Biochemist: How does an antibody grip a stretch of beta strands where hydrophobic side chains lie among amides, hydroxyls and a carboxylate? That is the problem this PKD domain-containing protein from uncultured Methanospirillum sp. poses for an Fv.

The target sequence: MIITGIIPSPTPTPVPGEITAAFSADRRSGSAPIQVSFVDQSTGNPTSWVWNLGDGNTSTTRNVTHLYTTQGTYSVGLIVQNSASSGSIEKNGYITVT

The starting Fv: VH: EVKLVESGGGLVAPGGSLKLSCAASGFTTNNYGMSWVRQTPEKRLEWVAYIKGDGSEKYYPDTVKGRFTISRDNAKNTLYLQMSSLKSEDTAIYYCIREELFTYYWGQGTTLTVSS VL: DVLMTQTPLSLPVSLGDQASISCRSSQTFPSSKARIPLEWYLQKPGQSPKLLIYRVSIRASGVPDRFSGSGSGTDFTLKISRVEAEDLGVYYCFQSEHIPFTFGGGTKLEIK

Predicted structure:
Amino acid sequence: MIITGIIPSPTPTPVPGEITAAFSADRRSGSAPIQVSFVDQSTGNPTSWVWNLGDGNTSTTRNVTHLYTTQGTYSVGLIVQNSASSGSIEKNGYITVT
Amino acid sequence: EVKLVESGGGLVAPGGSLKLSCAASGFTTNNYGMSWVRQTPEKRLEWVAYIKGDGSEKYYPDTVKGRFTISRDNAKNTLYLQMSSLKSEDTAIYYCIREELFTYYWGQGTTLTVSS
Amino acid sequence: DVLMTQTPLSLPVSLGDQASISCRSSQTFPSSKARIPLEWYLQKPGQSPKLLIYRVSIRASGVPDRFSGSGSGTDFTLKISRVEAEDLGVYYCFQSEHIPFTFGGGTKLEIK
């Protein structure tokens, strides 16, 4: 007899610890237009992400690749969350587009 | 040190028009969204207009749609609110608001009184 | 329009009390708190509103840890664990998920 309706138990929810937001980018400056890839480096097992890319654009993906088309200096922010806590990080003037 | 300074408020008869200005300084870019929010004499806060950082999108509640126009001049770091067909219920303190990342900066407000 | 209903309208307290303010929306928000653009503001007499909490539960810079925000779906709460004199004023919740963006009606925190 083959039992095909068994749903695996959910992975136990980790005990929520302090969440710490962190990220890096593959580059911080260049001539317009410049493509920048941002990588989540947060700890504390985040389950959701909100990026502010500093030019009026946002993203909810874990990692984001973004094209900056206008000269300027852009701050970049990330909010991360798990079931119990949230963390944020803001990097002022992080991207320079010439 | 960021600043938002509203101006152009005053006393206007019903049916009149007025243009508010907001001078923004201390910001390093001009690509953030901006809003106008008003506070009535009863202390209720009402969102009035939003404009995207590049000026490409504008939004209004039905209460002011067709009568109010938000605009911005990013070269001058200035936000505007053109108001027409003013009514007594438009009497309020008008605040200029600028988002930056996940926070919002508010000016001190400018007062519009619409009265006969 | 999303209606944001705050309760109570007036909250008399003694200094050192715990205070709790409710904000209920007429429409639901995303399940992830980081995606819910729900904010709390304090307006002290003669001042413009100041941001306390954003994204449901994140304290703005410089906001004491006696302030905490929580909630999901349609029900959101601001708590103050020990009220101090500087906390007195009018509290507003605000949503910017649904156009038109809307504020709650306000809760006045005052000494009884």
């Amino acid at each position: 007899m083959i039992i095909t309706g068994i749903i695996p138990s959910p992975t136990p929810t980790p005990v929520p610890g302090e969440i710490t937001a962190a990220f890096s980018a593959d580059r911080r400056s260049g001539s317009a237009p410049i493509q920048v890839s941002f990588v989540d480096q947060s700890t504390g097992n985040p389950t959701s992400w909100v990026w502010n890319l500093g030019d009026g654009n946002t993203s909810t993906t874990r990692n984001v690749t973004h094209l900056y088309t206008t000269q300027g200096t852009y701050s970049v922010g990330l909010i991360v969350q798990n079931s119990a806590s949230s963390g944020s990080i803001e990097k002022n003037g992080y991207i320079t587009v010439t | 040190e960021v600043k938002l300074v509203e101006s152009g408020g005053g006393l206007v008869a019903p049916g009149g028009s007025l243009k508010l200005s907001c001078a923004a300084s201390g910001f390093t870019t001009n690509n953030y969204g901006m809003s106008w929010v008003r506070q009535t004499p009863e202390k209720r806060l009402e969102w009035v207009a939003y404009i995207k950082g590049d000026g490409s999108e504008k939004y209004y509640p039905d209460t002011v749609k067709g009568r109010f126009t938000i605009s911005r001049d990013n070269a001058k770091n200035t936000l505007y609110l053109q108001m027409s067909s003013l009514k007594s219920e438009d009497t309020a303190i008008y605040y200029c608001i600028r988002e930056e990342l996940f926070t919002y900066y508010w000016g001190q407000g400018t007062t519009l009184t619409v009265s006969s | 329009d999303v209606l944001m209903t705050q309760t109570p309208l007036s909250l008399p307290v003694s200094l050192g009390d715990q205070a709790s303010i409710s904000c209920r929306s007429s429409q639901t928000f995303p399940s992830s708190k980081a995606r819910i653009p729900l904010e709390w503001y304090l307006q002290k007499p003669g001042q413009s509103p100041k941001l306390l909490i954003y994204r449901v539960s994140i304290r703005a810079s410089g906001v004491p840890d006696r302030f905490s925000g929580s909630g999901s779906g349609t029900d959101f709460t601001l708590k103050i664990s020990r009220v101090e004199a500087e906390d007195l004023g009018v509290y507003y919740c605000f949503q910017s998920e649904h156009i038109p963006f809307t504020f709650g009606g306000g809760t006045k925190l005052e000494i009884k």

Structural biologist: Every structure and effect here comes from computational prediction, with nothing measured. H: and L: mark the heavy and light chains, and target residues have no prefix. Numbering runs sequentially along each chain, without an antibody scheme. Each variant is compared with the working design, the best so far.

Biochemist: Does H:threonine 29 to aspartate strengthen binding?

Structural biologist: No, predicted binding gets weaker. This CDR-H1 threonine rests against Thr73 and Tyr74. Aspartate gives up a methyl group and adds charge, which may disturb that packing, but the variant cannot be placed reliably.

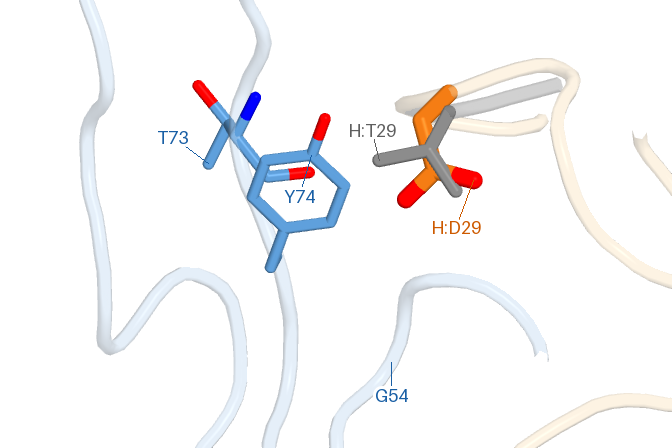
H:threonine 29 to aspartate, with the old side chain gray, the new one orange, and target Gly54, Thr73 and Tyr74 blue. Throughout, dashed lines are the polar contacts of just the one model drawn; some don't hold up in repeat predictions, and the text doesn't count them.

Biochemist: Where does H:asparagine 30 to glycine belong: stronger, weaker or no change?

Structural biologist: Essentially no predicted change. The asparagine has no lasting target contact and glycine only grazes Thr73, so little seems at stake. Asparagine stays.

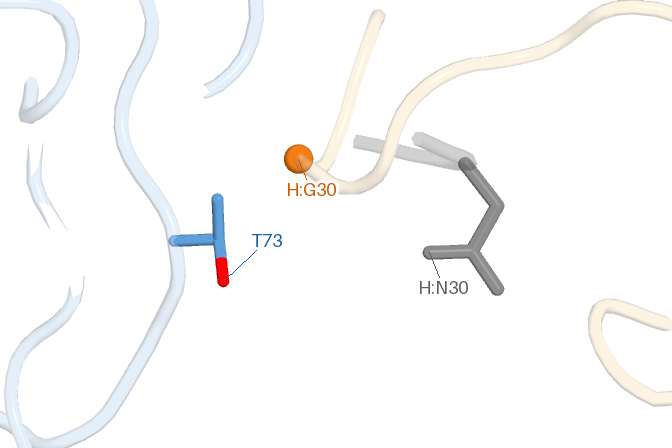
H:asparagine 30 to glycine, beside target Thr73.

Biochemist: Is H:asparagine 31 to methionine enhancing, neutral or detrimental?

Structural biologist: Strongly detrimental, as modelled. The asparagine lies against Tyr74 and hydrogen bonds to it. Methionine's placement is uncertain, but losing the amide plausibly costs that bond.

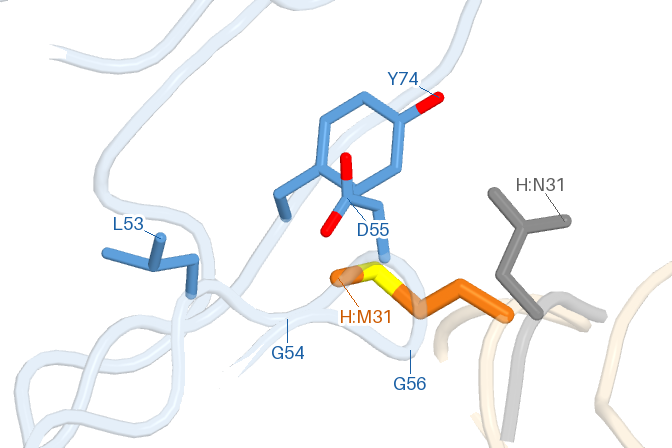
H:asparagine 31 to methionine, with target Gly54, Asp55 and Tyr74.

Biochemist: How do H:threonine 28 to aspartate and H:leucine 101 to aspartate together alter recognition?

Structural biologist: Predicted recognition worsens sharply, leaving no dependable binding geometry. H:Thr28 only brushes Thr73, whereas H:Leu101 in CDR-H3 nestles among Asn52, Ser75, Val76 and Glu90, with a backbone hydrogen bond to Asn52. A carboxylate near Glu90 could be repelled, though the two mutations cannot be separated.

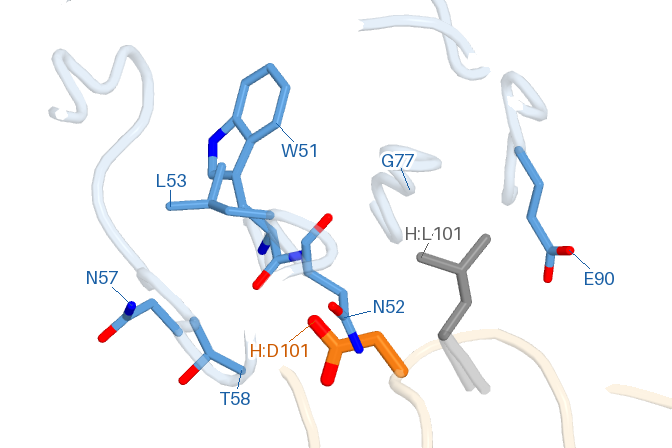
H:leucine 101 to aspartate, with target Asn52, Gly77 and Glu90.

Biochemist: What do L:serine 32 to tyrosine and L:serine 57 to tyrosine do to binding?

Structural biologist: They are predicted to weaken it. L:Ser32 in CDR-L1 hydrogen bonds to Ser48 and Gln81, while L:Ser57 in CDR-L2 skims Ser86. Bulky rings may fit poorly at either spot, but their contacts are unresolved.

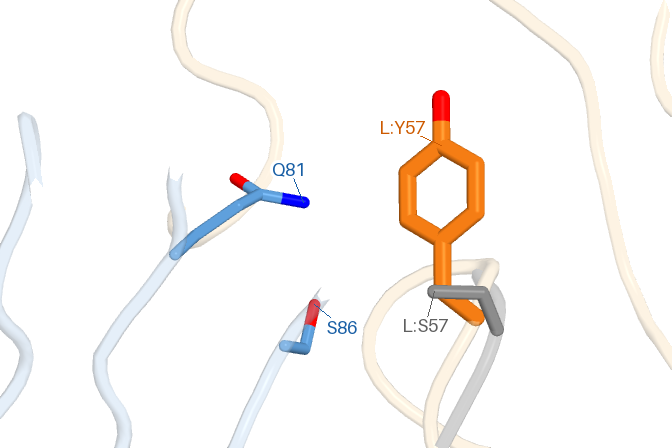
L:serine 57 to tyrosine, with target Gln81 and Ser86.

Biochemist: Consider H:threonine 29 to serine with H:phenylalanine 102 to leucine. Does that raise, lower or preserve binding?

Structural biologist: It greatly lowers computed binding. Serine lacks threonine's methyl near Thr73 and Tyr74, and leucine lacks the ring that covers Asn52, Gly77, Leu78 and Ile79. No trustworthy complex emerges, and either loss could matter.

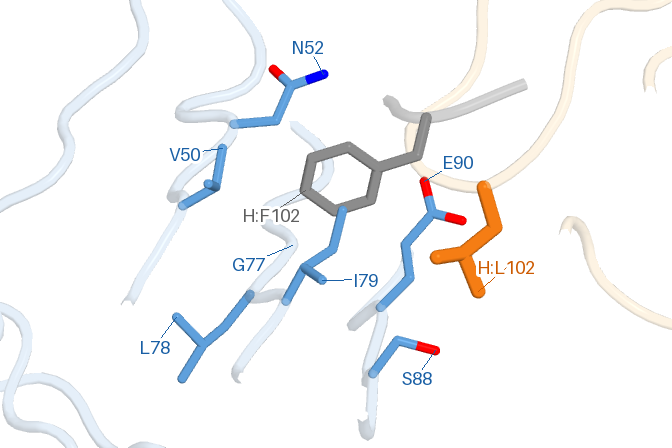
H:phenylalanine 102 to leucine, with target Asn52, Gly77, Leu78 and Ile79.

Biochemist: Does H:phenylalanine 102 to leucine strengthen binding when paired with L:serine 57 to valine?

Structural biologist: No, modelled binding gets weaker, and the new contacts are uncertain. L:Ser57 hardly reaches Ser86, so I suspect the missing ring, although this pair does not isolate it.

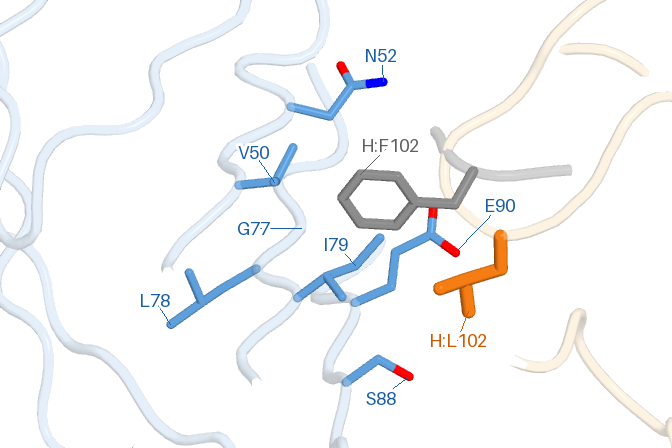
H:phenylalanine 102 to leucine, with target Val50, Gly77 and Ile79.

Biochemist: How would you sort H:tyrosine 32 to leucine plus H:phenylalanine 102 to tyrosine?

Structural biologist: As a much weaker predicted binder, with no settled placement. H:Tyr32 loses the ring it offers Gly54, while H:Phe102 gains a hydroxyl that may be hard to accommodate against the strand from Gly77 to Ile79. Either could be responsible.

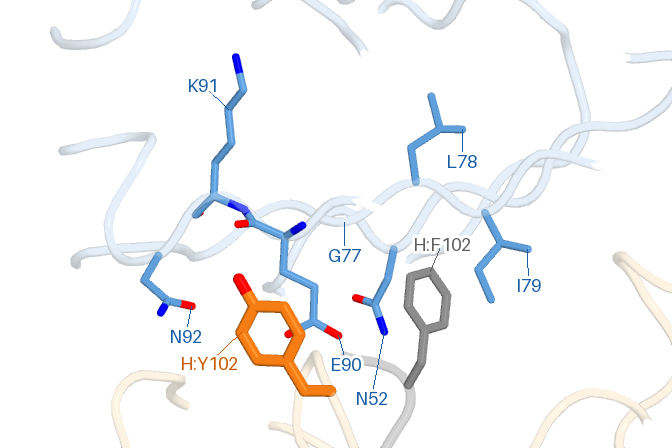
H:phenylalanine 102 to tyrosine, with target Gly77, Ile79 and Glu90.

Biochemist: How would you classify H:serine 56 to asparagine?

Structural biologist: Detrimental to predicted affinity. This CDR-H2 serine has no consistent target partner and the variant's geometry is unclear, so contacts do not explain the result.

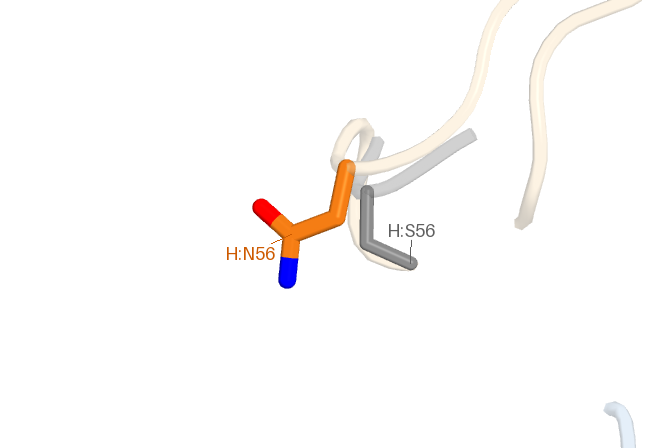
H:serine 56 to asparagine, with no target residue close enough to draw.

Biochemist: How does L:lysine 33 to aspartate alter recognition?

Structural biologist: Recognition worsens in the prediction. The lysine leans on Gln81 and shares a backbone hydrogen bond with it. A short, acidic side chain might unsettle this loop arrangement, though its position is uncertain. The starting Fv remains the working design.

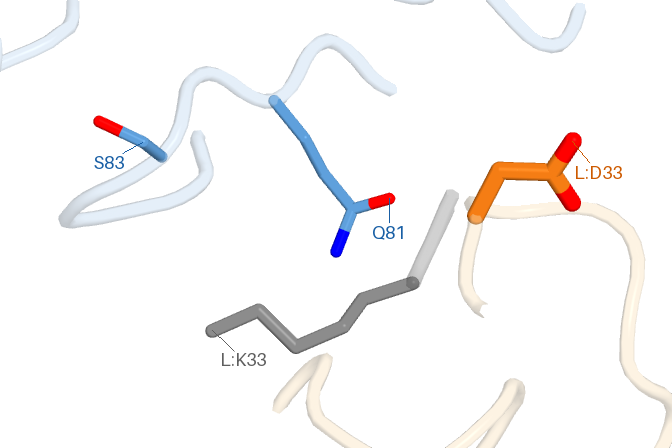
L:lysine 33 to aspartate, with target Gln81 and Ser83.

Biochemist: What does L:serine 31 to tyrosine do to binding?

Structural biologist: It strengthens predicted binding and joins the working design. Neither residue makes a steady target contact, so there is no direct explanation. An effect on the shape of CDR-L1 is one possibility.

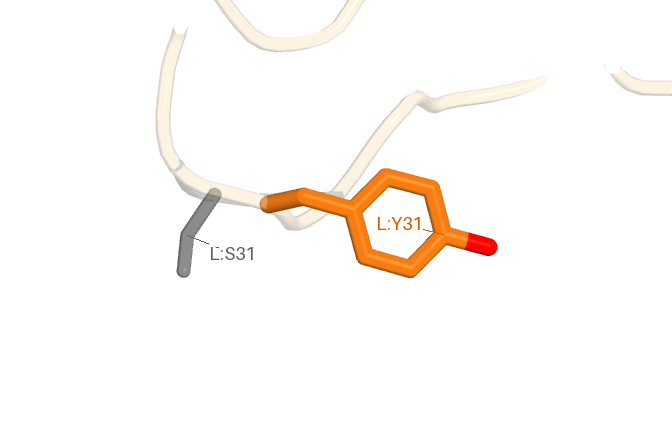
L:serine 31 to tyrosine, with no target residue near enough to show.

Biochemist: Consider H:threonine 29 to serine with L:isoleucine 58 to histidine. Is binding raised, lowered or preserved?

Structural biologist: Greatly lowered, the prediction says. H:Thr29 now sits against Thr73, Tyr74 and Ser75, and L:Ile58 against Ile79 and Ser86. Both replacements are less hydrophobic and may pack less well, but without a reliable structure or separate variants I cannot divide the blame.

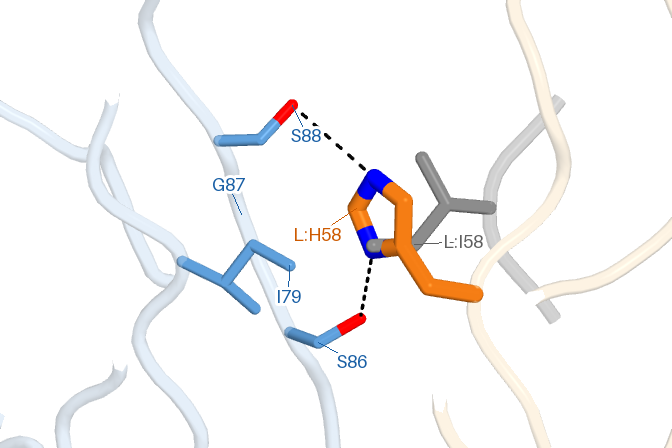
L:isoleucine 58 to histidine, with target Ile79, Ser86 and Ser88.

Biochemist: Do H:phenylalanine 102 to isoleucine and L:serine 57 to alanine strengthen binding?

Structural biologist: No, expected binding gets far weaker, and the docking is uncertain. The serine has only a glancing contact with Ser86 to lose. Branched isoleucine may cover Gly77 and its neighbours less well than a flat ring, though both mutations could contribute.

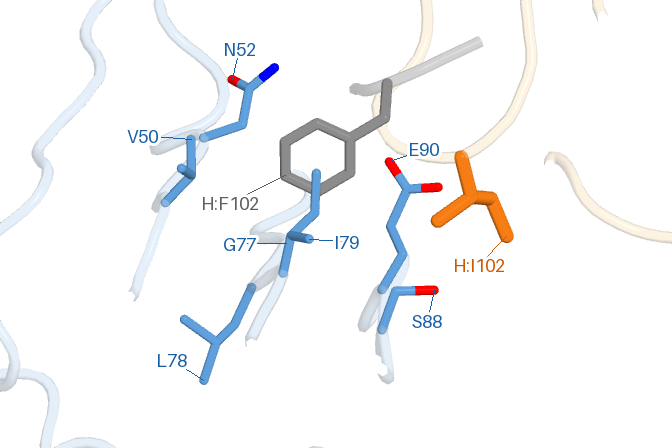
H:phenylalanine 102 to isoleucine, with target Asn52, Gly77 and Ile79.

Biochemist: On this working design, where does H:threonine 29 to aspartate fall: stronger, weaker or no change?

Structural biologist: No appreciable predicted change, so threonine stays. Packing against Thr73, Tyr74 and Ser75 fades to a light touch. Elsewhere H:Phe102 gains contact with Glu90, while H:Glu100 comes near that same negative charge. These shifts may offset one another. Given its earlier penalty, this mutation's cost seems to depend on context.

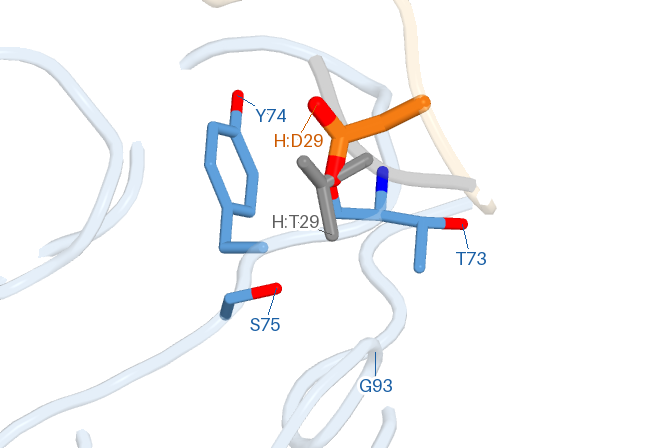
H:threonine 29 to aspartate, with target Thr73, Tyr74 and Ser75.

Biochemist: Is H:glutamate 100 to threonine enhancing, neutral or detrimental?

Structural biologist: Enhancing, as computed, and it is carried forward. The glutamate grazes Ser75 and Asn92, whereas threonine lightly meets Glu90. Removing a negative charge near Glu90 plausibly relieves repulsion. The gain comes even though L:Lys33 loses its packing against Gln81 and L:Ala34 loses its backbone hydrogen bond there.

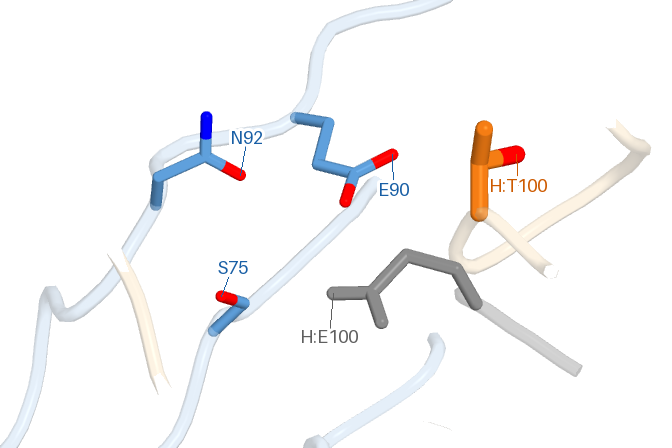
H:glutamate 100 to threonine, with target Ser75, Glu90 and Asn92.

Biochemist: How does H:phenylalanine 102 to leucine alone alter recognition?

Structural biologist: Modelled recognition worsens severely, and this time the mutation is isolated. The ring spans Asn52, Gly77, Leu78 and Ile79, while the leucine variant finds no convincing fit. Glycine has no side chain, so Gly77 probably leaves a shallow floor that an aromatic face covers better than a branched aliphatic group.

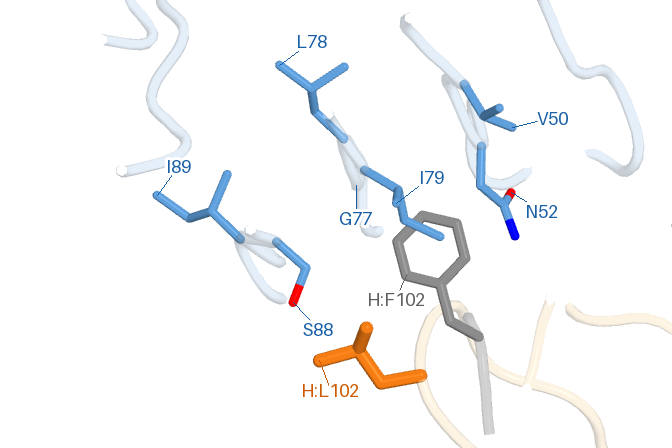
H:phenylalanine 102 to leucine, with target Asn52, Gly77, Leu78 and Ile79.

Biochemist: Consider L:alanine 34 to isoleucine. Does it raise, lower or preserve binding?

Structural biologist: It lowers predicted binding, so alanine stays. Alanine rests on Gln81, whereas isoleucine lies against Val50, Asn52 and Thr58. The extra bulk may displace the loop, and new contacts need not mean a better fit.

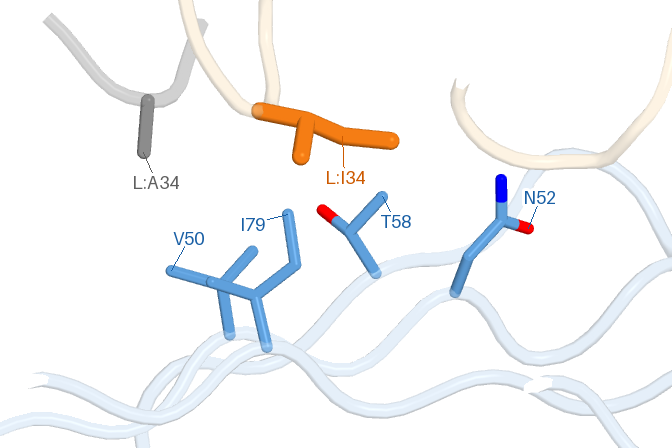
L:alanine 34 to isoleucine, with target Val50, Asn52 and Thr58.

Biochemist: What do H:glycine 33 to arginine and L:lysine 33 to aspartate do together?

Structural biologist: They strengthen predicted binding, and both are kept. Neither old residue steadily contacts the target at this stage, nor does the arginine, and the aspartate just brushes Val50 and Thr60, so contacts do not explain the gain. The lysine may be easier to replace now that it has left Gln81, or the arginine may help indirectly. Neither earns the credit alone.

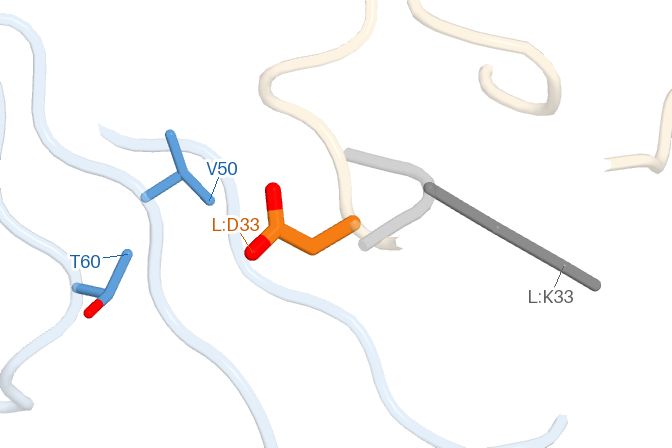
L:lysine 33 to aspartate, with target Val50 and Thr60.

Biochemist: Which design is best overall?

Structural biologist: The one carrying L:Tyr31, H:Thr100, H:Arg33 and L:Asp33. It is predicted to bind far better than the start, with moderate confidence in its interface.

Its sequence: VH: EVKLVESGGGLVAPGGSLKLSCAASGFTTNNYRMSWVRQTPEKRLEWVAYIKGDGSEKYYPDTVKGRFTISRDNAKNTLYLQMSSLKSEDTAIYYCIRETLFTYYWGQGTTLTVSS VL: DVLMTQTPLSLPVSLGDQASISCRSSQTFPYSDARIPLEWYLQKPGQSPKLLIYRVSIRASGVPDRFSGSGSGTDFTLKISRVEAEDLGVYYCFQSEHIPFTFGGGTKLEIK

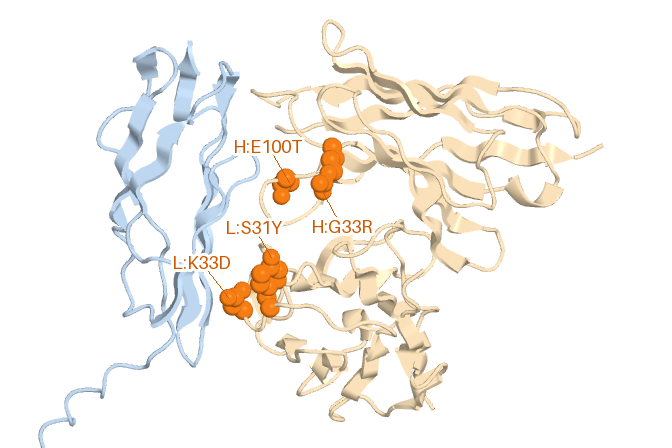
The final complex, with the target pale blue, the binder pale orange and side chains that differ from the start as orange spheres.

Biochemist: So what does this target want from a binder?

Structural biologist: The predictions favor a hydrophobic CDR-H3 tip, with H:Phe102 over Gly77, Leu78 and Ile79, and H:Leu101 against Val76 and hydrogen bonded through the backbone to Asn52. Beside them they favor neutral, polar H:Thr100, which hydrogen bonds to Glu90 in the final model.

Around that centre, small L:Ala34 meets Val50 and Ile79, hydrophobic L:Ile58 covers Ile79 and Ser86, L:Arg35 lies against Val50 and Thr60, and H:Thr29 rests on Thr73. Hydroxyl-bearing residues supply hydrogen bonds: H:Tyr32 to Ser75, L:Tyr54 to Ser88 and L:Ser57 to Gln81. The predictions also favor keeping H:Asn31 and H:Ser56, and taking L:Tyr31 and the H:Arg33 and L:Asp33 pair, although none is a main contact in the final model.

They argue against trading the H:Phe102 ring for an aliphatic side chain, adding bulk at L:Ala34 and, by inference, placing acidic CDR-H3 residues near Glu90.